The target is the cell envelope integrity protein TolA from Hyphomicrobiales.

Target sequence: MNSVARWLAAAGMMLASAVHSSNAAELNTMNDVGTAIQACWTPPADAGTASVTLSFSFKRDGTLIGPPRPTAVKVEGDAKAKNSFVDAATTALQNCLPLTLSPKLAQGIAGKVFTLQFSSPK

Starting minibinder: SEEEMERIWRYVYGSDDPEVRVRRAERVLRLFEESGGKDEGLRAFIESLAKHVLRDLLRNNPESSPEVLRIARRLLYELTQ

Folding the sequences together gives this model.
Amino acid sequence: MNSVARWLAAAGMMLASAVHSSNAAELNTMNDVGTAIQACWTPPADAGTASVTLSFSFKRDGTLIGPPRPTAVKVEGDAKAKNSFVDAATTALQNCLPLTLSPKLAQGIAGKVFTLQFSSPK
Amino acid sequence: SEEEMERIWRYVYGSDDPEVRVRRAERVLRLFEESGGKDEGLRAFIESLAKHVLRDLLRNNPESSPEVLRIARRLLYELTQ
Repeated sequence: MNSVARWLAAAGMMLASAVHSSNAAELNTMNDVGTAIQACWTPPADAGTASVTLSFSFKRDGTLIGPPRPTAVKVEGDAKAKNSFVDAATTALQNCLPLTLSPKLAQGIAGKVFTLQFSSPK
Repeated sequence: SEEEMERIWRYVYGSDDPEVRVRRAERVLRLFEESGGKDEGLRAFIESLAKHVLRDLLRNNPESSPEVLRIARRLLYELTQ
């Protein structure tokens, strides 16, 4: 009788734990920004060895100042292959936003331009 | 003034040609100085943007015209003082 009720309660607690695991940590440094963005990046499975470098900048609220710009594209293939990889990197960046910025970092970030390489190892 | 930053971003990066980006960055720096250069946040943004554009030309486009390479080297030196 009591043993069945205890097991059902434990299952309910596990669901609550999953909800808390989705919270994003507050970013405190410029290095944290680069790390957080890289954590949002999953290279496309069929990209092969490829990379794109994006330039971007942030508002104080963790959203973009303007559209991110590819500044170096190292993707084998035609224009479709290159555009597909650039679009994947751009989408990953946009889906990572807004960043959760500490008040000190938010104050300092608006004057900072980032250049970050998005790579597929194979 | 984040609206001003976005207008500058779109102007400088509105071309895919790295030489055009350098000339636009130079123009933005000049216009900012002529405006008095008092907005520290905007100055930091313009200088950061210009440094990235200048470094991209020098590192990734060393075959650029000699005039643009000279501009980029001079401006990057001035911005890192």

Every structure and binding outcome here comes from a prediction, not a measurement.

## W9->H and F45->M

Is the binder worse after W9->H and F45->M?

Result: Yes, it is predicted to bind far worse. In the starting binder, W9 on helix 1 touches target S55, F56, S57, G66, R69 and V113 and hydrogen-bonds to target P67's backbone. F45 on helix 3 meets target I65 and G111. The variant cannot be placed reliably, plausibly because smaller side chains leave these surfaces uncovered.

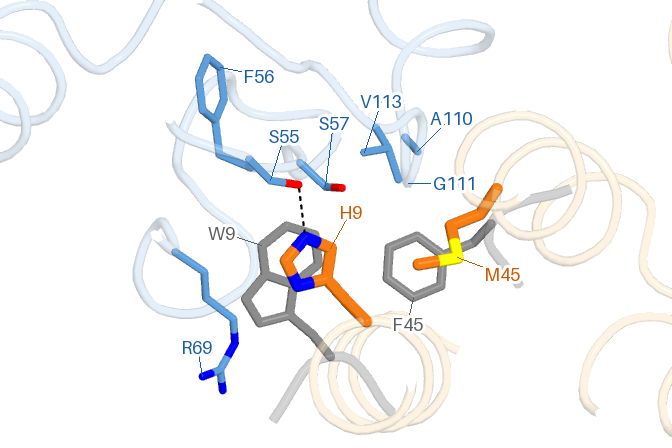
W9->H and F45->M near target F56, G111 and V113, with old side chains gray, new ones orange and target residues blue. Only one of the repeated predictions is pictured each time, with dashes for its possible hydrogen bonds; some don't hold up in repeat predictions, and the text doesn't count them.

## S48->V

Would ordering S48->V give me a better binder?

Result: No, a worse one is expected. Valine on helix 3 still touches target V113, but lacks the hydroxyl that bonded to its backbone. Binder H52 loses its bond there too, so missing hydrogen bonds probably explain the decline.

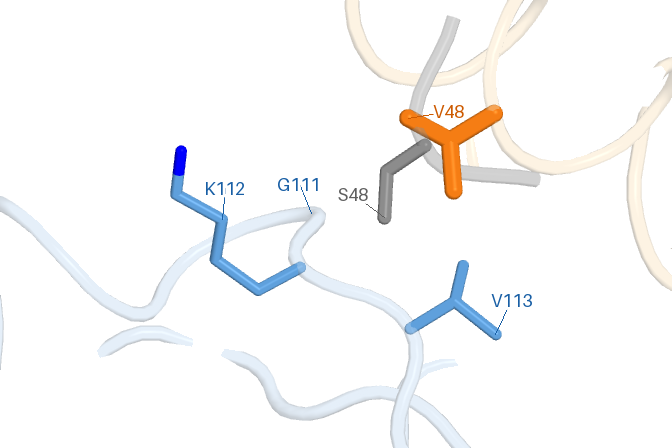
S48->V beside target G111, K112 and V113.

## Y13->M and N60->E

Do Y13->M and N60->E strengthen the binder's hold?

Result: Yes, predicted binding strengthens. M13 on helix 1 keeps tyrosine's packing and backbone hydrogen bond with target R69. Position 60 on helix 3, previously without steady contact, now grazes target A72. Binder H52 trades its bond to target V113's backbone for one to target S55. Neither swap can take sole credit, and both enter the working design.

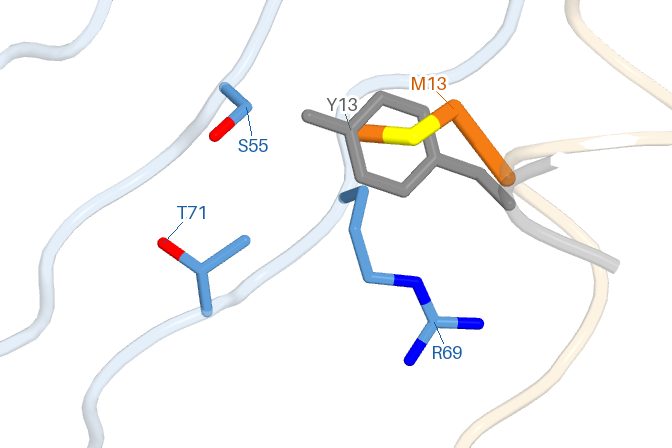
Y13->M near target S55, R69 and T71.

## D16->E and D56->N

With D16->E and D56->N, does the binder become less sticky?

Result: No, it is modelled as stickier. Binder loop position 16 gives up its salt bridge to target R69, while position 56 on helix 3 only brushes target T71 before and after. These contacts don't explain the gain. Both swaps carry forward.

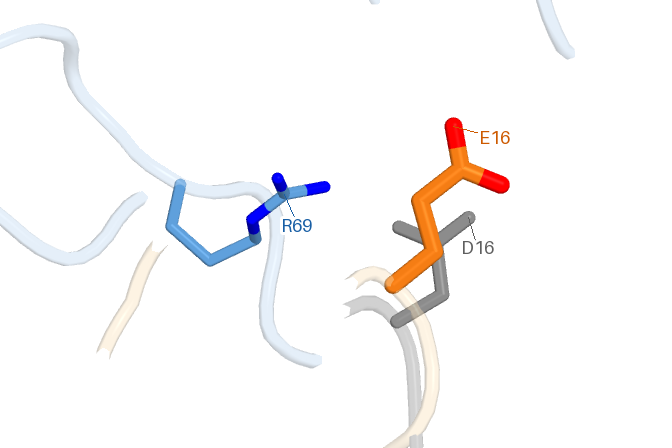
D16->E beside target R69.

## E2->R

Is the binder worse after E2->R?

Result: Yes, predicted binding is far worse. E2 on helix 1 rests against target K59 and I65 and holds target R60 through a salt bridge and a backbone hydrogen bond. With arginine, no dependable complex emerges, probably because its positive charge repels that basic patch.

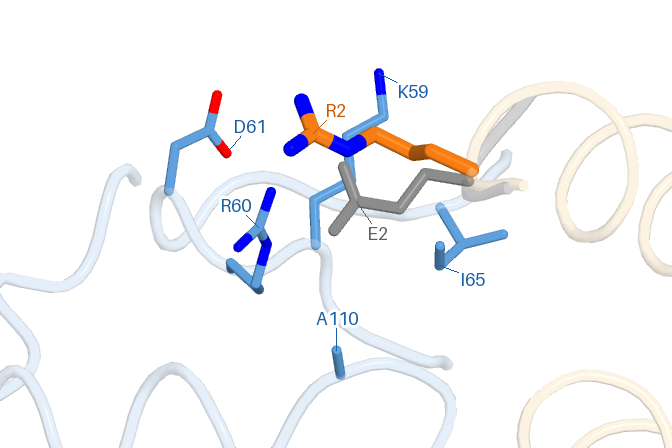
E2->R overlaid on the earlier design's pose, near target K59, R60 and I65.

## R21->V and E60->D

Would ordering R21->V with E60->D get me a better binder?

Result: No, the prediction is a worse binder. Valine removes a helix 2 positive charge near target R69, which sounds helpful. But binder E60 by now touches target A72 and forms a salt bridge with target K74, and the shorter aspartate keeps neither contact. That lost reach may outweigh any relief.

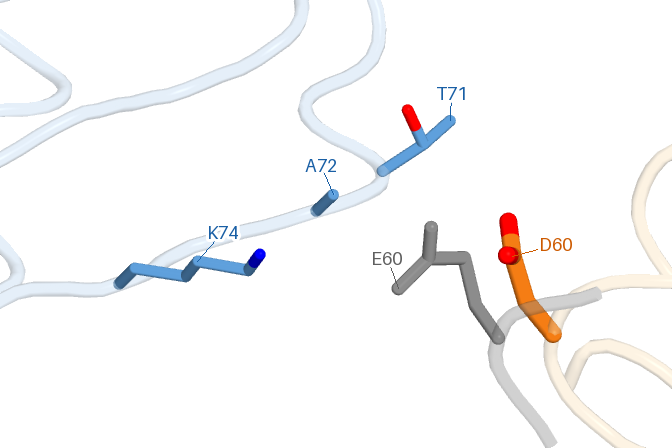
E60->D near target T71, A72 and K74.

## E2->Q and W9->V

Do E2->Q and W9->V tighten the binder's grip?

Result: No, computed binding gets much weaker, with no trustworthy bound arrangement. Glutamine lacks the charge that paired with target R60. Valine can neither match tryptophan's broad packing nor donate its hydrogen bond to target P67. The missing ring is a likely culprit, though it isn't tested alone.

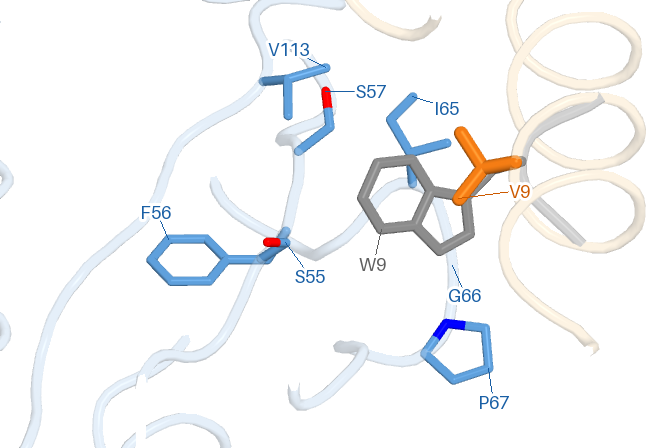
W9->V overlaid on the earlier design's pose, near target F56, P67 and V113.

## W9->Y and H52->S

Does the variant with W9->Y and H52->S become less sticky?

Result: Yes, it is predicted to be less sticky. Tyrosine hydrogen-bonds to the target backbone at S55 and P67, but loses tryptophan's contacts with target S57 and V113. On helix 3, S52 bonds to target T115 instead of S55. An aromatic ring at binder position 9 seems to preserve docking, though the smaller one may fit less fully.

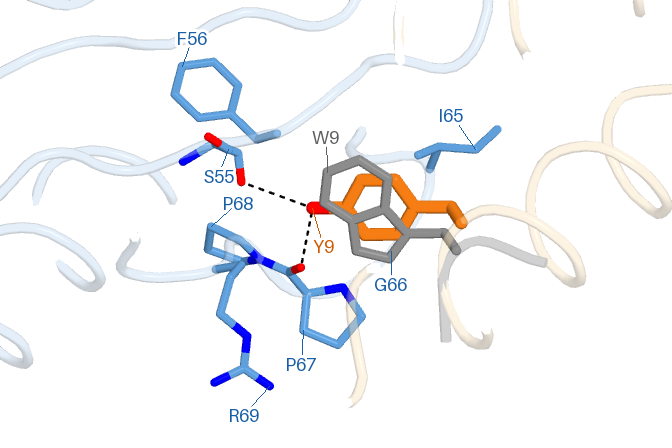
W9->Y among target S55, F56, I65 and P67.

## E6->V and M13->Y

Is the binder worse with E6->V and M13->Y?

Result: Yes, it is expected to bind worse. V6 on helix 1 touches target I65, as glutamate did. The restored Y13 keeps its contacts with target R69 and bonds to target S55, while binder H52 loses that partner. Binder E2 also slips off target I65, and binder R10 off target P67, suggesting that helix 1 sits less snugly.

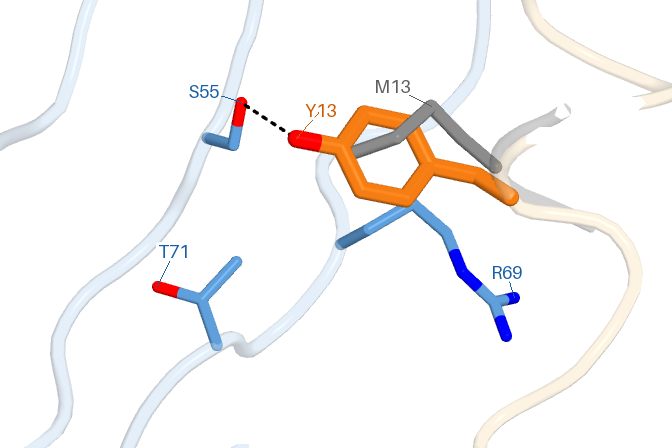
M13->Y near target S55, R69 and T71.

## M5->V

Would ordering M5->V improve on the working design?

Result: No, it gives a far worse binder in the prediction. Both side chains touch target I65 from helix 1, so the contacts leave the drop unexplained. Valine's shorter reach or its poorer fit to helical geometry could be responsible.

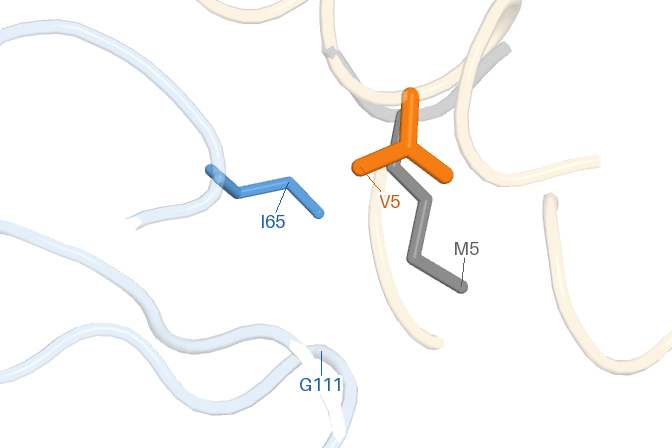
M5->V beside target I65 and G111.

## E2->M

Does E2->M strengthen the hold on TolA?

Result: No, predicted binding stays roughly level. Methionine keeps the packing against target K59 and I65 but loses both polar links to target R60. Those links look dispensable, which suggests that arginine's trouble here was repulsion. The working design retains E2.

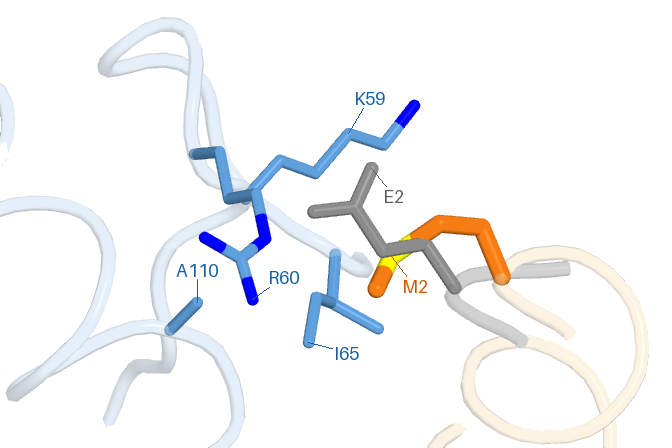
E2->M near target K59, R60 and I65.

## H52->V

With H52->V, does the binder lose stickiness?

Result: No, it is computed to be stickier. Histidine touched target S55 and V113, hydrogen-bonding to the serine. Valine instead nestles against target V113 and T115. Binder M5, F45 and S48 gain contacts with target A110, V113 and K112, respectively, though binder W9 leaves target S57 and F45 leaves target G111. A compact nonpolar side chain may seat helix 3 better, and V52 joins the working design.

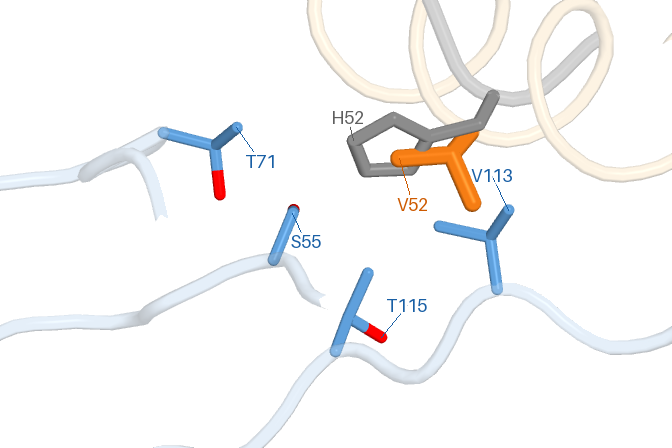
H52->V near target S55, V113 and T115.

## S48->A and E60->H

Is the binder worse after S48->A and E60->H?

Result: Yes, modelled binding is far worse, and its placement becomes uncertain. Alanine lacks the hydroxyl that bonded to target V113's backbone, and histidine lacks the negative charge that paired with target K74. Removing both may unmoor helix 3.

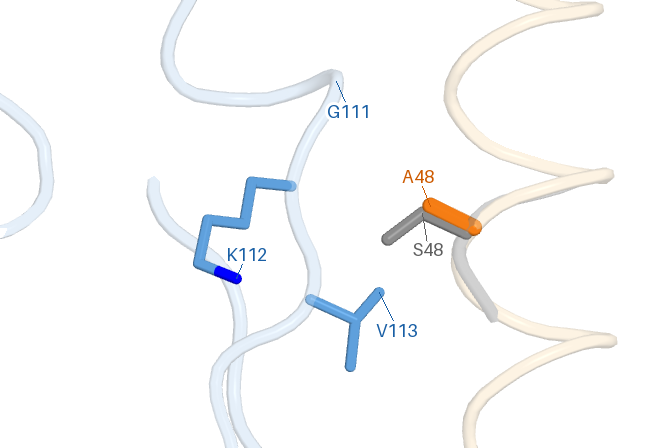
S48->A overlaid on the earlier design's pose, beside target G111, K112 and V113.

## F45->V and E60->D

Would F45->V with E60->D be a better binder to order?

Result: No, a much worse one is predicted, with no convincing docked structure. Binder F45 spans target I65, A110 and V113, a nonpolar patch that valine probably cannot cover. Aspartate may again fall short of target K74, so either swap could contribute.

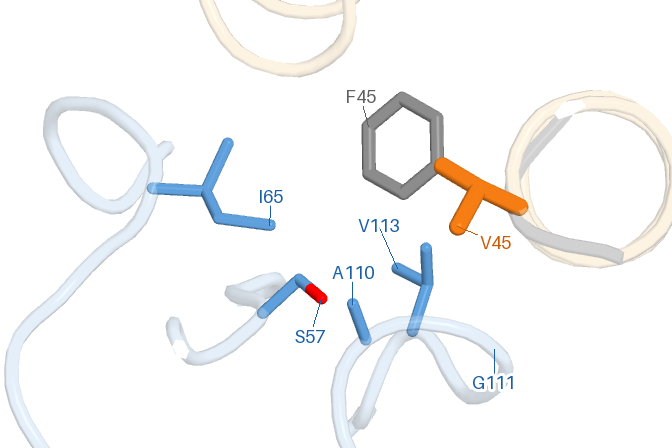
F45->V overlaid on the earlier design's pose, near target I65, A110 and V113.

## M13->F and A44->E

Do M13->F and A44->E strengthen binding?

Result: No, predicted binding weakens. F13 keeps methionine's contacts with target R69 and adds target T71. Where binder A44 only skimmed target G111, glutamate presses against it and forms a salt bridge with target K112. However, binder S48 and L49 lose their packing against target K112 and V113, respectively. The new contacts may displace more useful ones.

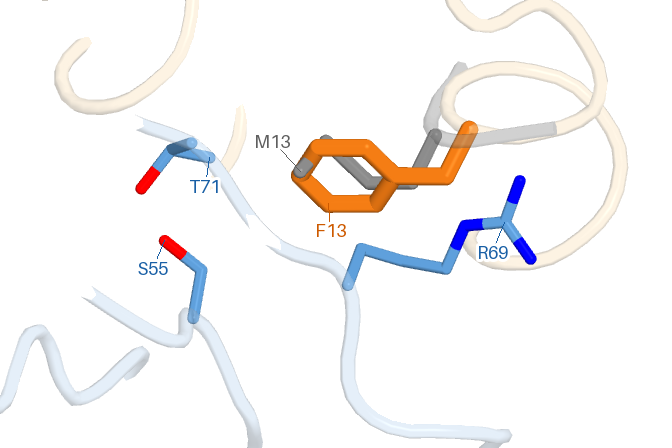
M13->F near target S55, R69 and T71.

## M13->L

Does M13->L make the binder less sticky?

Result: Yes, it is modelled as less sticky. Leucine preserves the contacts with target R69, but binder S48 loses its packing against target K112 and its bond to target V113's backbone. Methionine's flexible, unbranched chain may accommodate the rest of the interface better.

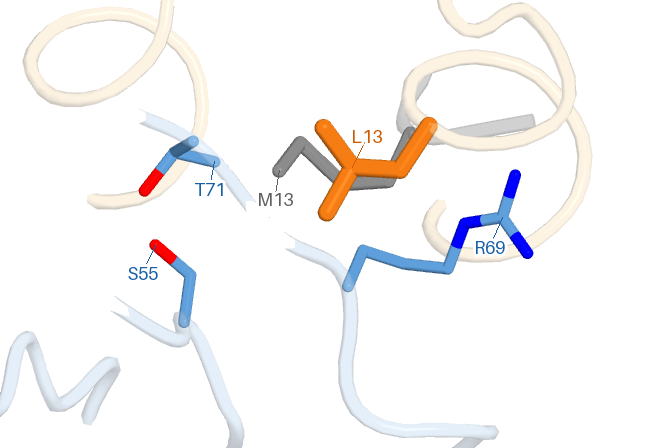
M13->L near target S55, R69 and T71.

## What TolA wants from a binder

The best design carries Y13->M, D16->E, H52->V, D56->N and N60->E, and is predicted to bind far better than the start, with a confidently modelled interface.

Final sequence: SEEEMERIWRYVMGSEDPEVRVRRAERVLRLFEESGGKDEGLRAFIESLAKVVLRNLLRENPESSPEVLRIARRLLYELTQ

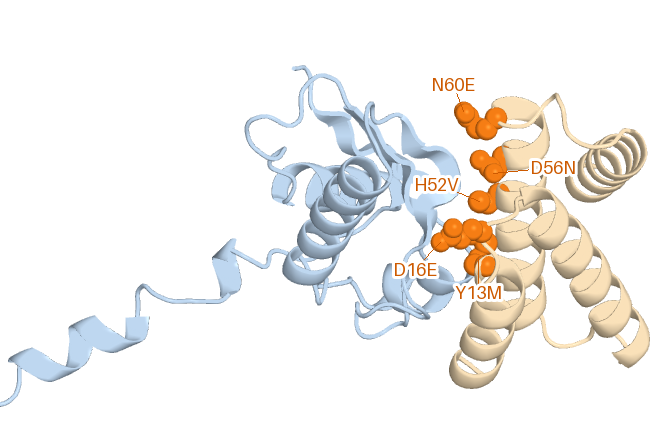
The final complex, with the target pale blue, the binder pale orange and side chains changed from the start as orange spheres.

The predictions favor large aromatics at the center: binder W9 against target F56 and the P67 backbone, and binder F45 over target I65, A110 and V113. Around them, they favor flexible methionines at binder positions 5 and 13, and a compact valine at 52 against target V113 and T115.

The favored polar links run from binder S48's hydroxyl to target V113's backbone, and from binder E60's long acidic chain to target K74. Binder N56 ends up bonding to target T71's backbone, but its contribution cannot be separated from binder E16's.

On the binder, the predictions argue against arginine at 2, where glutamate or methionine serves, as well as valine at 5 or 48 and leucine at 13. They also disfavor shrinking W9, F45 or E60, or putting an aromatic at 13, although that evidence comes only from paired swaps.